# Mutating a nanobody against a polyketide cyclase

The target, a polyketide cyclase: MSKLKNNVEKLNALIREGKIREAFEKYYGDDVITQVNGNPPIHGKEANRKREVIFLQEIEKLNNAEINSVTFGGTEDNISMTEWAINIENKEGVKKIIYRVNVQHWKDNKIIDEKIYFCGDQKF

The starting binder, a 117-residue nanobody: DVQLVESGGGVVQPGGSLRLSCVASGYDISNSKTGWYRQAPGKEREKVAHIFIFGVADYADSAKGRFTISRDESKNTVYLQMNSLRPEDTAAYYCRAVAFGKDAEYWGQGTLVTVSS

This is the structural model for those sequences.
Amino acid sequence: MSKLKNNVEKLNALIREGKIREAFEKYYGDDVITQVNGNPPIHGKEANRKREVIFLQEIEKLNNAEINSVTFGGTEDNISMTEWAINIENKEGVKKIIYRVNVQHWKDNKIIDEKIYFCGDQKF
Amino acid sequence: DVQLVESGGGVVQPGGSLRLSCVASGYDISNSKTGWYRQAPGKEREKVAHIFIFGVADYADSAKGRFTISRDESKNTVYLQMNSLRPEDTAAYYCRAVAFGKDAEYWGQGTLVTVSS
Repeated sequence: MSKLKNNVEKLNALIREGKIREAFEKYYGDDVITQVNGNPPIHGKEANRKREVIFLQEIEKLNNAEINSVTFGGTEDNISMTEWAINIENKEGVKKIIYRVNVQHWKDNKIIDEKIYFCGDQKF
Repeated sequence: DVQLVESGGGVVQPGGSLRLSCVASGYDISNSKTGWYRQAPGKEREKVAHIFIFGVADYADSAKGRFTISRDESKNTVYLQMNSLRPEDTAAYYCRAVAFGKDAEYWGQGTLVTVSS
């Protein structure tokens, strides 16, 4: 099993267990850059912590996160792509599913760049 | 089994202070939203404060500047420091946790706060 595959399996297991803080702190680099659908990127771990809390403030519950597929690649065995179905309840109690793909570039066992793709607006 | 046990309520004079504690068992406060709600007689239950992952807090307008939510992860406990208490703060105060997962919403049994002269 490649180091990439092992890291991705462990990261994704933490997320599916609801251990979002541990997953983020352990596997994301301090200088990580994230980007959603080509919007302006967010630089650094602290700014990304704030974005995560803003998301949690906009929903009422995070019910589960299911993996539809995982793919590995890159010439240096350094790219992973995970397809998620994320079940939430909005503040009106309405259940919604967020479908997205996280494309992660890894260096030294940390995510240094993550792009998140989904169709439509991320409204809840 | 998840349990939330509140303590620290009581009777206090206007302008006084109280510190509420919510001790959690069966879940980890560091990965969840935990907070305080209150319900005065004849009124709907309302949010007072939440603390989120990474330690970020938010507050209802009525609590801003007077109340501080905090946590001690080593004791799996969330606190509400209430200062400058007013008679309108009289209510039953409830700890609420929303963890990851379906049906992962938990409430304590409440602790009574009475502010009267």

Numbering is sequential along each chain, not by an antibody scheme. The site comprises the target's helical residues R16, E17, I20, R21, F24, E25, R49, E52, V53, L56 and Q57, strand residues E60 to N64, and loop residues G18, K19 and I59. All structures and changes in binding come from computational prediction, not measurement.

## 1. Positions 30, 31, 56 and 105

The first mutant changes S to W at position 30, N to K at 31, V to I at 56 and E to W at 105. The old residues respectively graze target R21, hydrogen-bond along I20 to E22, contact V53 and form a salt bridge with K61.

Predicted affinity falls sharply. No reliable pose emerges, and the lost polar bonds are only one possible cause.

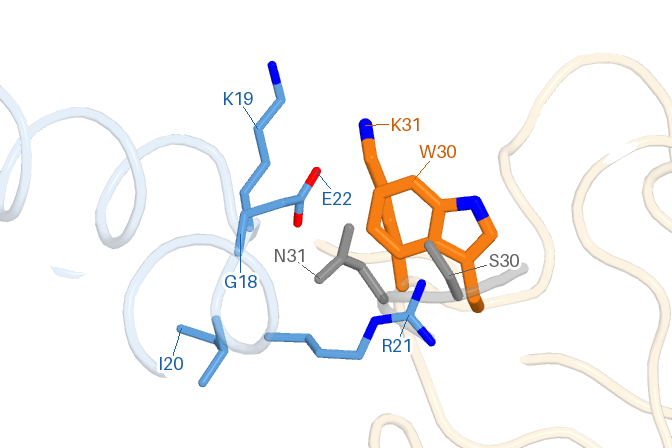
N to K at 31 and S to W at 30 beside target K19 to E22, with old side chains gray, new ones orange and target residues blue. Here and below, any dashes link polar atoms that lie close in one sampled model; the text goes by what most predictions agree on, which may be fewer bonds.

## 2. Positions 53 and 58

CDR2 takes I to L at position 53, which rests on target I20 and L56, and D to Y at 58, which skims Q57.

The pair is predicted to be harmful. Its placement is uncertain, leaving the loss unexplained.

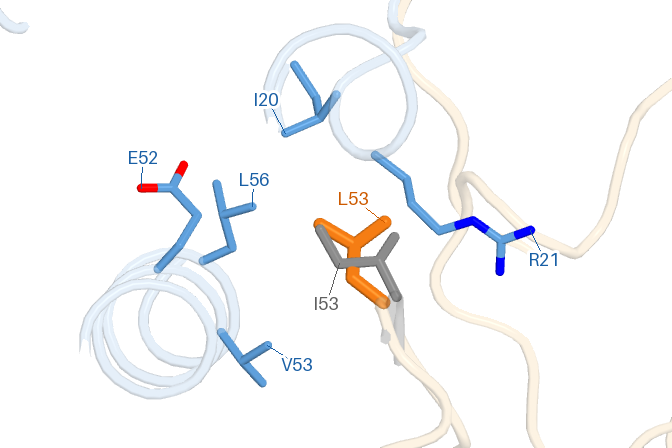
I to L at 53 near target I20, R21 and L56.

## 3. Positions 31, 54, 100 and 102

This mutant combines N to E at position 31, F to D at 54, F to L at 100 and K to L at 102. Binder N31 bonds to target E22, F54 lies among R21, F24, E25, R49 and E52, F100 covers G18 and L62, and K102's backbone bonds to N63.

It underperforms badly in silico, without a dependable pose. Removing two rings and placing acids near target glutamates could both contribute.

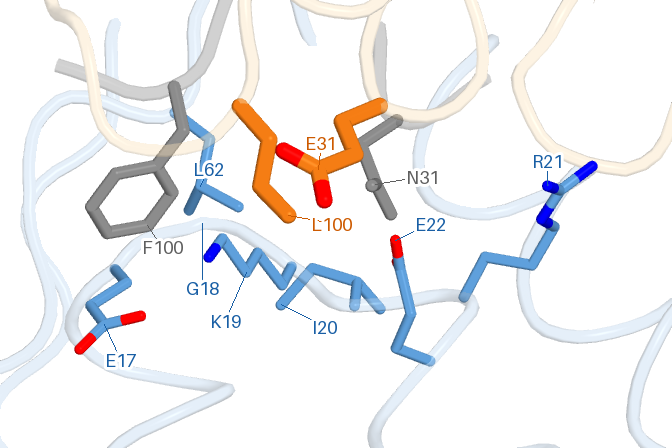
F to L at 100 and N to E at 31, overlaid on the earlier pose near target G18, E22 and L62.

## 4. Positions 30, 52, 96 and 100

The mutations are S to F at position 30, F to W at 52, R to L at 96 and F to V at 100. The old residues respectively meet target R21 faintly, the V53/L56/Q57 patch, E60 through a salt bridge, and G18 and L62.

The predicted effect is strongly negative. The binder finds no settled position, and no single mutation can be blamed.

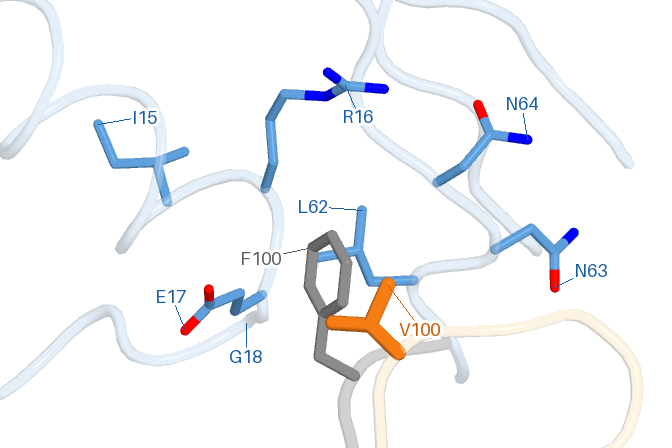
F to V at 100 near target R16, G18 and L62.

## 5. Position 100

F to S at position 100 replaces the CDR3 ring that touches target R16, G18, L62, N64 and A65.

This is expected to reduce affinity greatly. No convincing complex forms, suggesting that serine is too small and polar to cover this surface.

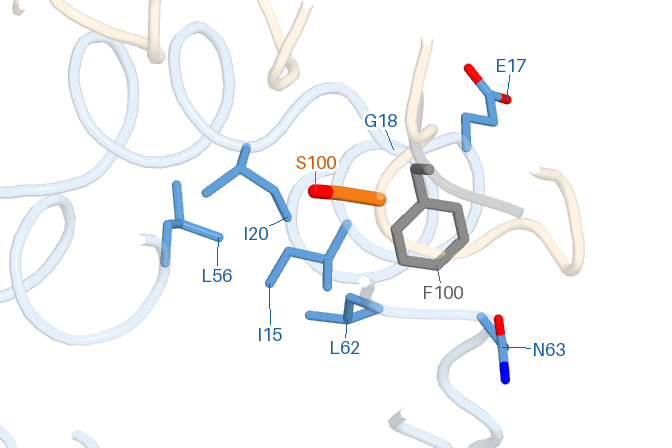
F to S at 100 near target G18, I20 and L62.

## 6. Positions 52, 53, 54 and 58

CDR2 receives F to I at position 52, I to L at 53, F to Y at 54 and D to Y at 58. The first three lie against the target's helices, around V53, I20 and R21 respectively, while the fourth brushes Q57.

Predicted affinity rises greatly, and all four enter the running best. Binder I52 keeps its predecessor's partners, L53 adds target R21, Y54 hydrogen-bonds to E25, and Y58 lies against Q57. The mutations at 53 and 58 fared poorly by themselves, so the gain probably requires those at 52 or 54.

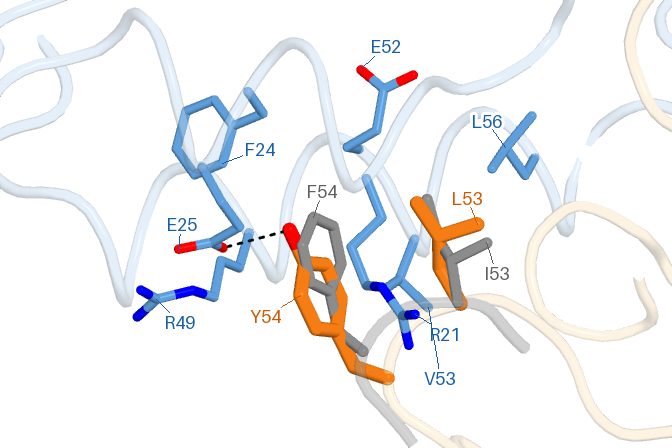
F to Y at 54 and I to L at 53 near target R21, E25 and L56.

## 7. Positions 33 and 104

K to Q at position 33 accompanies A to Q at 104. The CDR1 lysine bonds to the backbone of target L56 and I59, and the alanine scarcely reaches K61.

The mutant is predicted to be very harmful. Its pose is unresolved, but losing a positive charge near target E60 may matter.

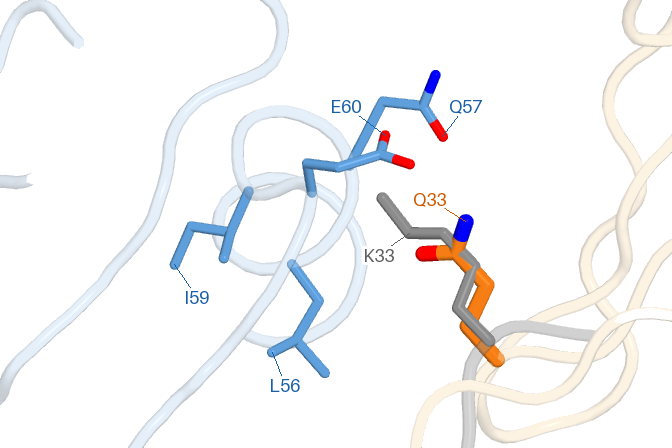
K to Q at 33 near target L56, I59 and E60.

## 8. Position 33

K to Y at position 33 replaces the same backbone-binding lysine.

Predicted affinity falls steeply, with no trustworthy pose. A rigid, neutral ring probably cannot mimic a flexible amine reaching the target's carbonyls.

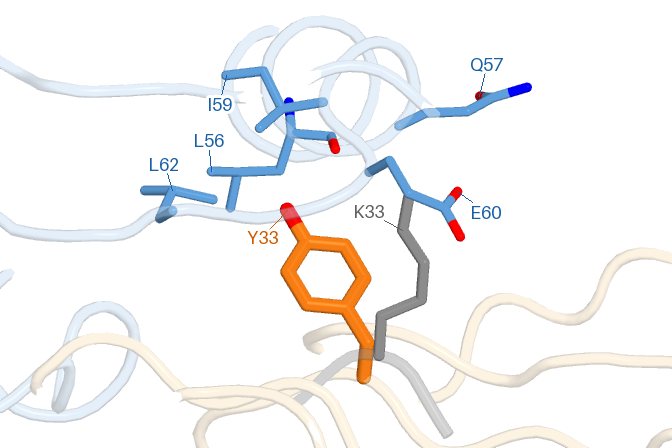
K to Y at 33 near target L56, I59 and E60.

## 9. Positions 54 and 102

Y to H at position 54 joins K to R at 102. The tyrosine contacts target R21, E25, R49 and V53, and the lysine's backbone bonds to N63.

The predicted effect is severely negative, and the binding mode is undefined. Histidine may be too small here, though arginine could share the blame.

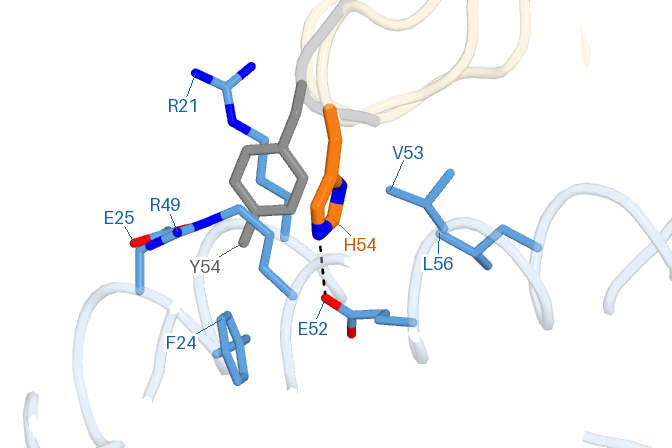
Y to H at 54 near target R21, E25 and R49.

## 10. Positions 99 and 103

CDR3 takes A to K at position 99, which grazes target L62, and D to N at 103, which touches N63 and pairs with K95 but lies near acidic E89.

The mutant underperforms in silico. Binder K99 adds no contact and N103 has no lasting partner, so the salt bridge may be lost without compensation.

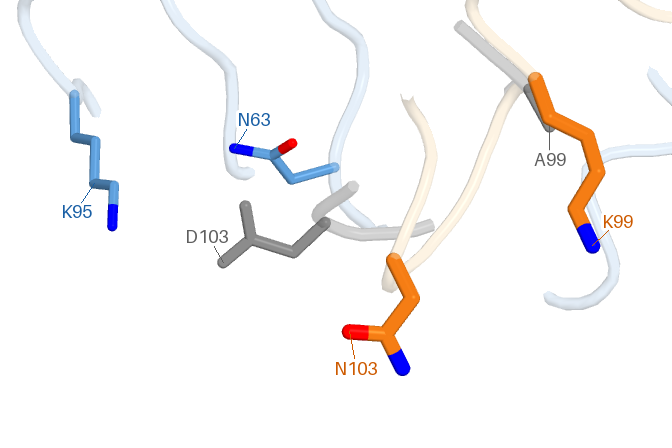
D to N at 103 and A to K at 99, with target N63 and K95.

## 11. Position 100

F to Y at position 100 adds a hydroxyl to the ring now resting on target G18, I20, L56 and L62.

It is predicted to be helpful and joins the running best. The ring keeps its partners, while binder K33 gains a salt bridge with target E60 and K102 loses its bond to N63. The benefit may therefore be indirect.

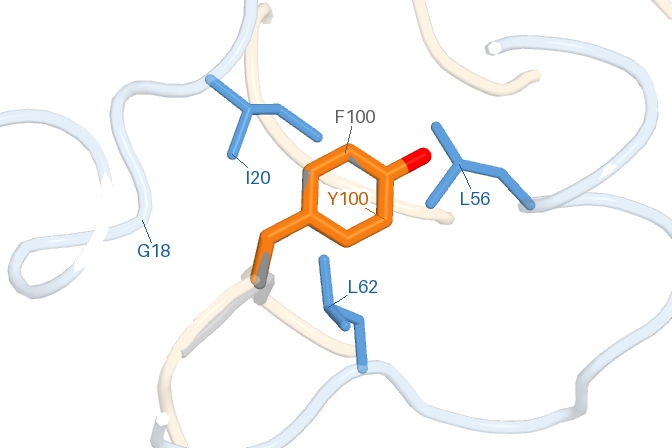
F to Y at 100 among target G18, I20, L56 and L62.

## 12. Position 52

I to H at position 52 alters the side chain lying on target V53, L56 and Q57.

Predicted affinity falls markedly. Histidine keeps target L56 and Q57 but loses V53, suggesting that a polar ring suits this largely hydrophobic patch poorly.

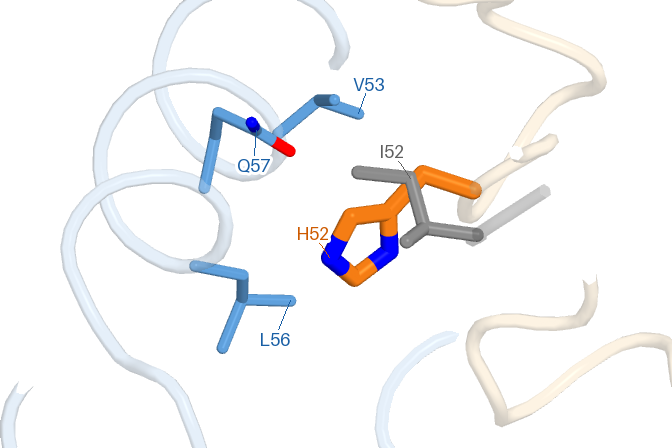
I to H at 52 beside target V53, L56 and Q57.

## 13. Positions 30 and 52

S to T at position 30, now hydrogen-bonded to target R21, comes with I to S at 52, on the V53 patch.

The pair is expected to reduce affinity drastically. No firm pose results; lost hydrophobic bulk at 52 is a plausible but unisolated cause.

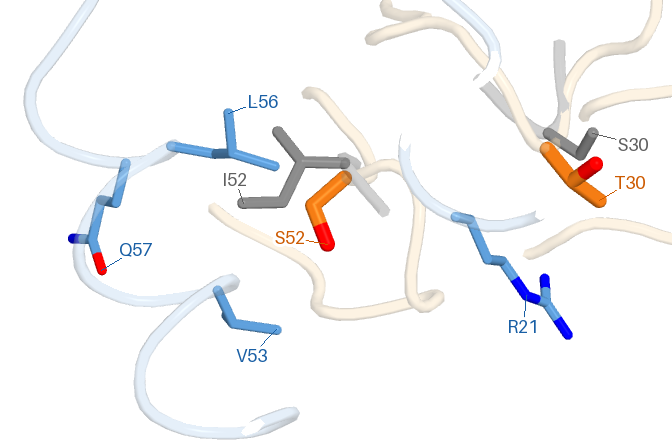
I to S at 52 and S to T at 30 near target R21, V53 and L56.

## 14. Positions 55 and 103

G to D at position 55, which has no stable target contact, is paired with D to N at 103, the partner of target K95.

The predicted effect is positive, and the running best adopts both. Binder D55 has no steady partner, N103 only brushes target N63 and N64, and N31 loses two backbone hydrogen bonds. These contacts do not explain the gain.

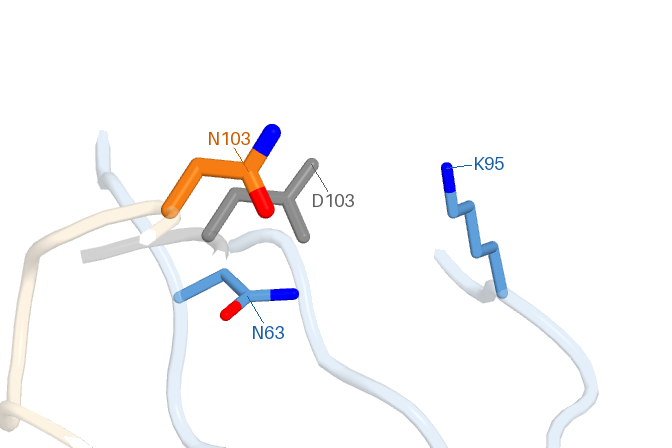
D to N at 103 with target N63 and K95.

## 15. Position 54

Y to K at position 54 replaces the ring that contacts target R21, R49 and V53 and bonds to E25.

It is predicted to be highly harmful, leaving no credible pose. Lysine lacks a flat face and may be repelled by the two arginines.

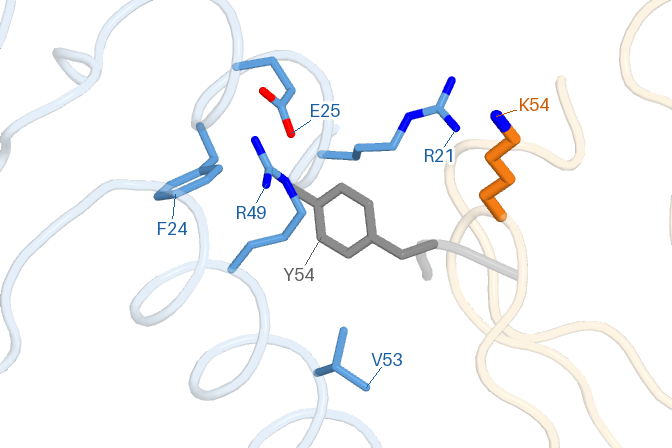
Y to K at 54 near target R21, E25 and R49.

## 16. Positions 53 and 100

L to F at position 53 and Y to W at position 100 enlarge two residues that both touch target I20 and L56.

The mutant underperforms heavily in silico. Binder F53 keeps its partners, whereas W100 trades target I20 for I59. The larger rings may crowd their shared surface.

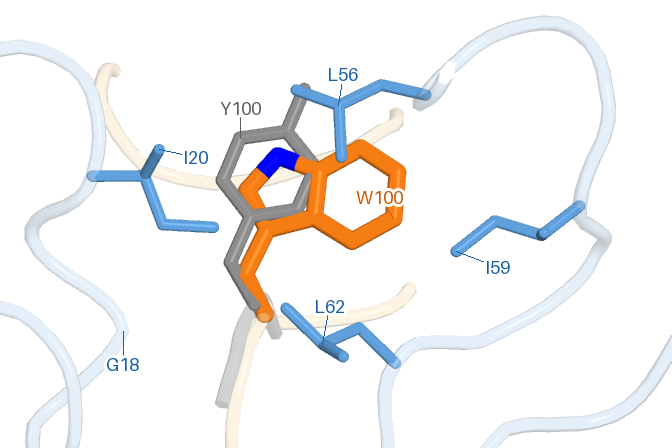
Y to W at 100 near target I20, L56, I59 and L62.

## 17. Position 54

Y to W at position 54 enlarges the ring beside target R21, E25, R49 and V53.

It is predicted to be harmless but no improvement, so tyrosine stays. Tryptophan preserves the bond to target E25 and adds F24 and E52. Apparently either large, hydrogen-donating ring suffices.

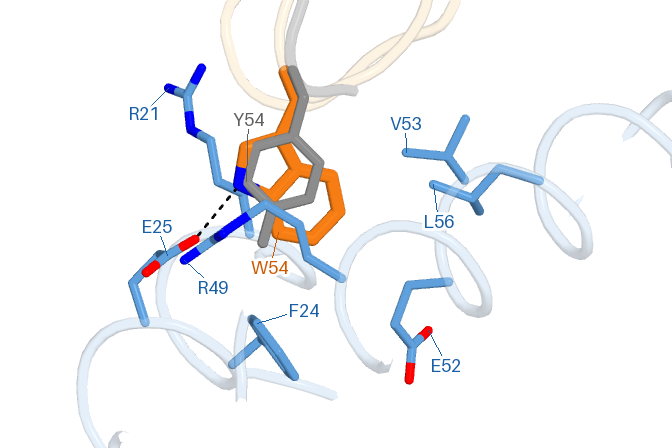
Y to W at 54 among target R21, F24, E25 and E52.

## 18. Positions 33, 54, 100 and 101

This mutant carries K to R at position 33, Y to W at 54, Y to F at 100 and G to S at 101. The old residues respectively pair with target E60, bond to E25, cover G18, I20, L56 and L62, and bond to L62's backbone.

Predicted affinity falls a long way. Binder R33 keeps the salt bridge, but F100 loses target I20 and L56, and S101 loses the backbone bond. Since W54 alone is tolerated, the other mutations probably contribute, perhaps by displacing CDR3.

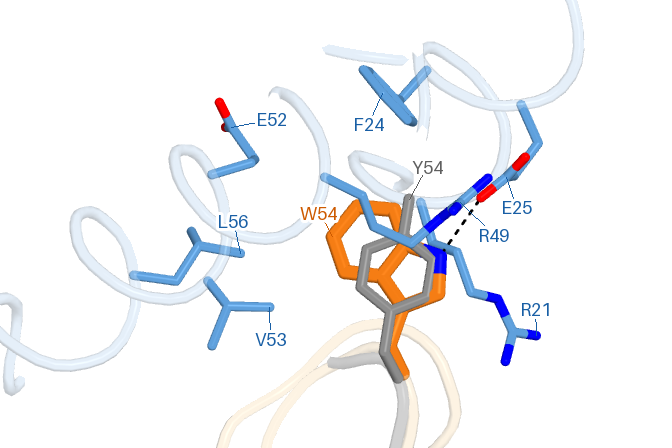
Y to W at 54 near target R21, E25 and R49.

## What the target wants

The best design, from mutant 14: DVQLVESGGGVVQPGGSLRLSCVASGYDISNSKTGWYRQAPGKEREKVAHIILYDVAYYADSAKGRFTISRDESKNTVYLQMNSLRPEDTAAYYCRAVAYGKNAEYWGQGTLVTVSS

It carries I52, L53, Y54, D55, Y58, Y100 and N103, and far outperforms the start in silico, with a confidently modelled interface.

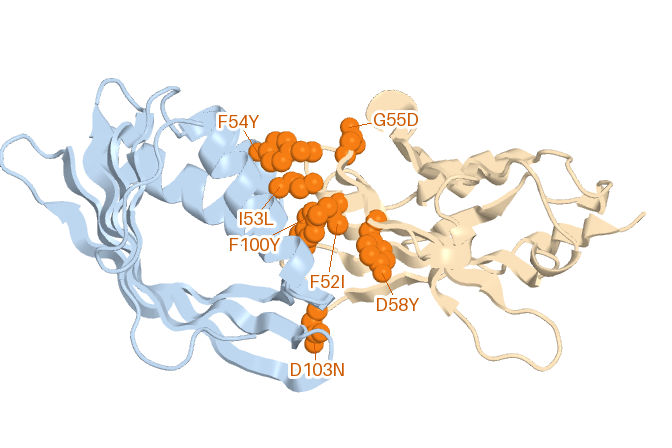
The final complex, with the target pale blue, the binder pale orange and mutated side chains as orange spheres.

The predictions favor a binder anchored by two rings: tyrosine or tryptophan at 54, lying against target R21 and R49 and bonding to E25, and tyrosine at 100, covering G18, I20, L56 and L62. Between them, aliphatic residues at binder positions 52 and 53 suit the hydrophobic helix surface. Lysine at 33 is favored beside target E60. The best design also retains salt bridges from its E73, R96 and E105 to target R21, E60 and K61, and G101's backbone bond to L62, though none is tested alone.

The predictions argue against serine at 100, lysine at 54, histidine at 52 and tyrosine at 33, and, less directly, against enlarging 53 and 100 together.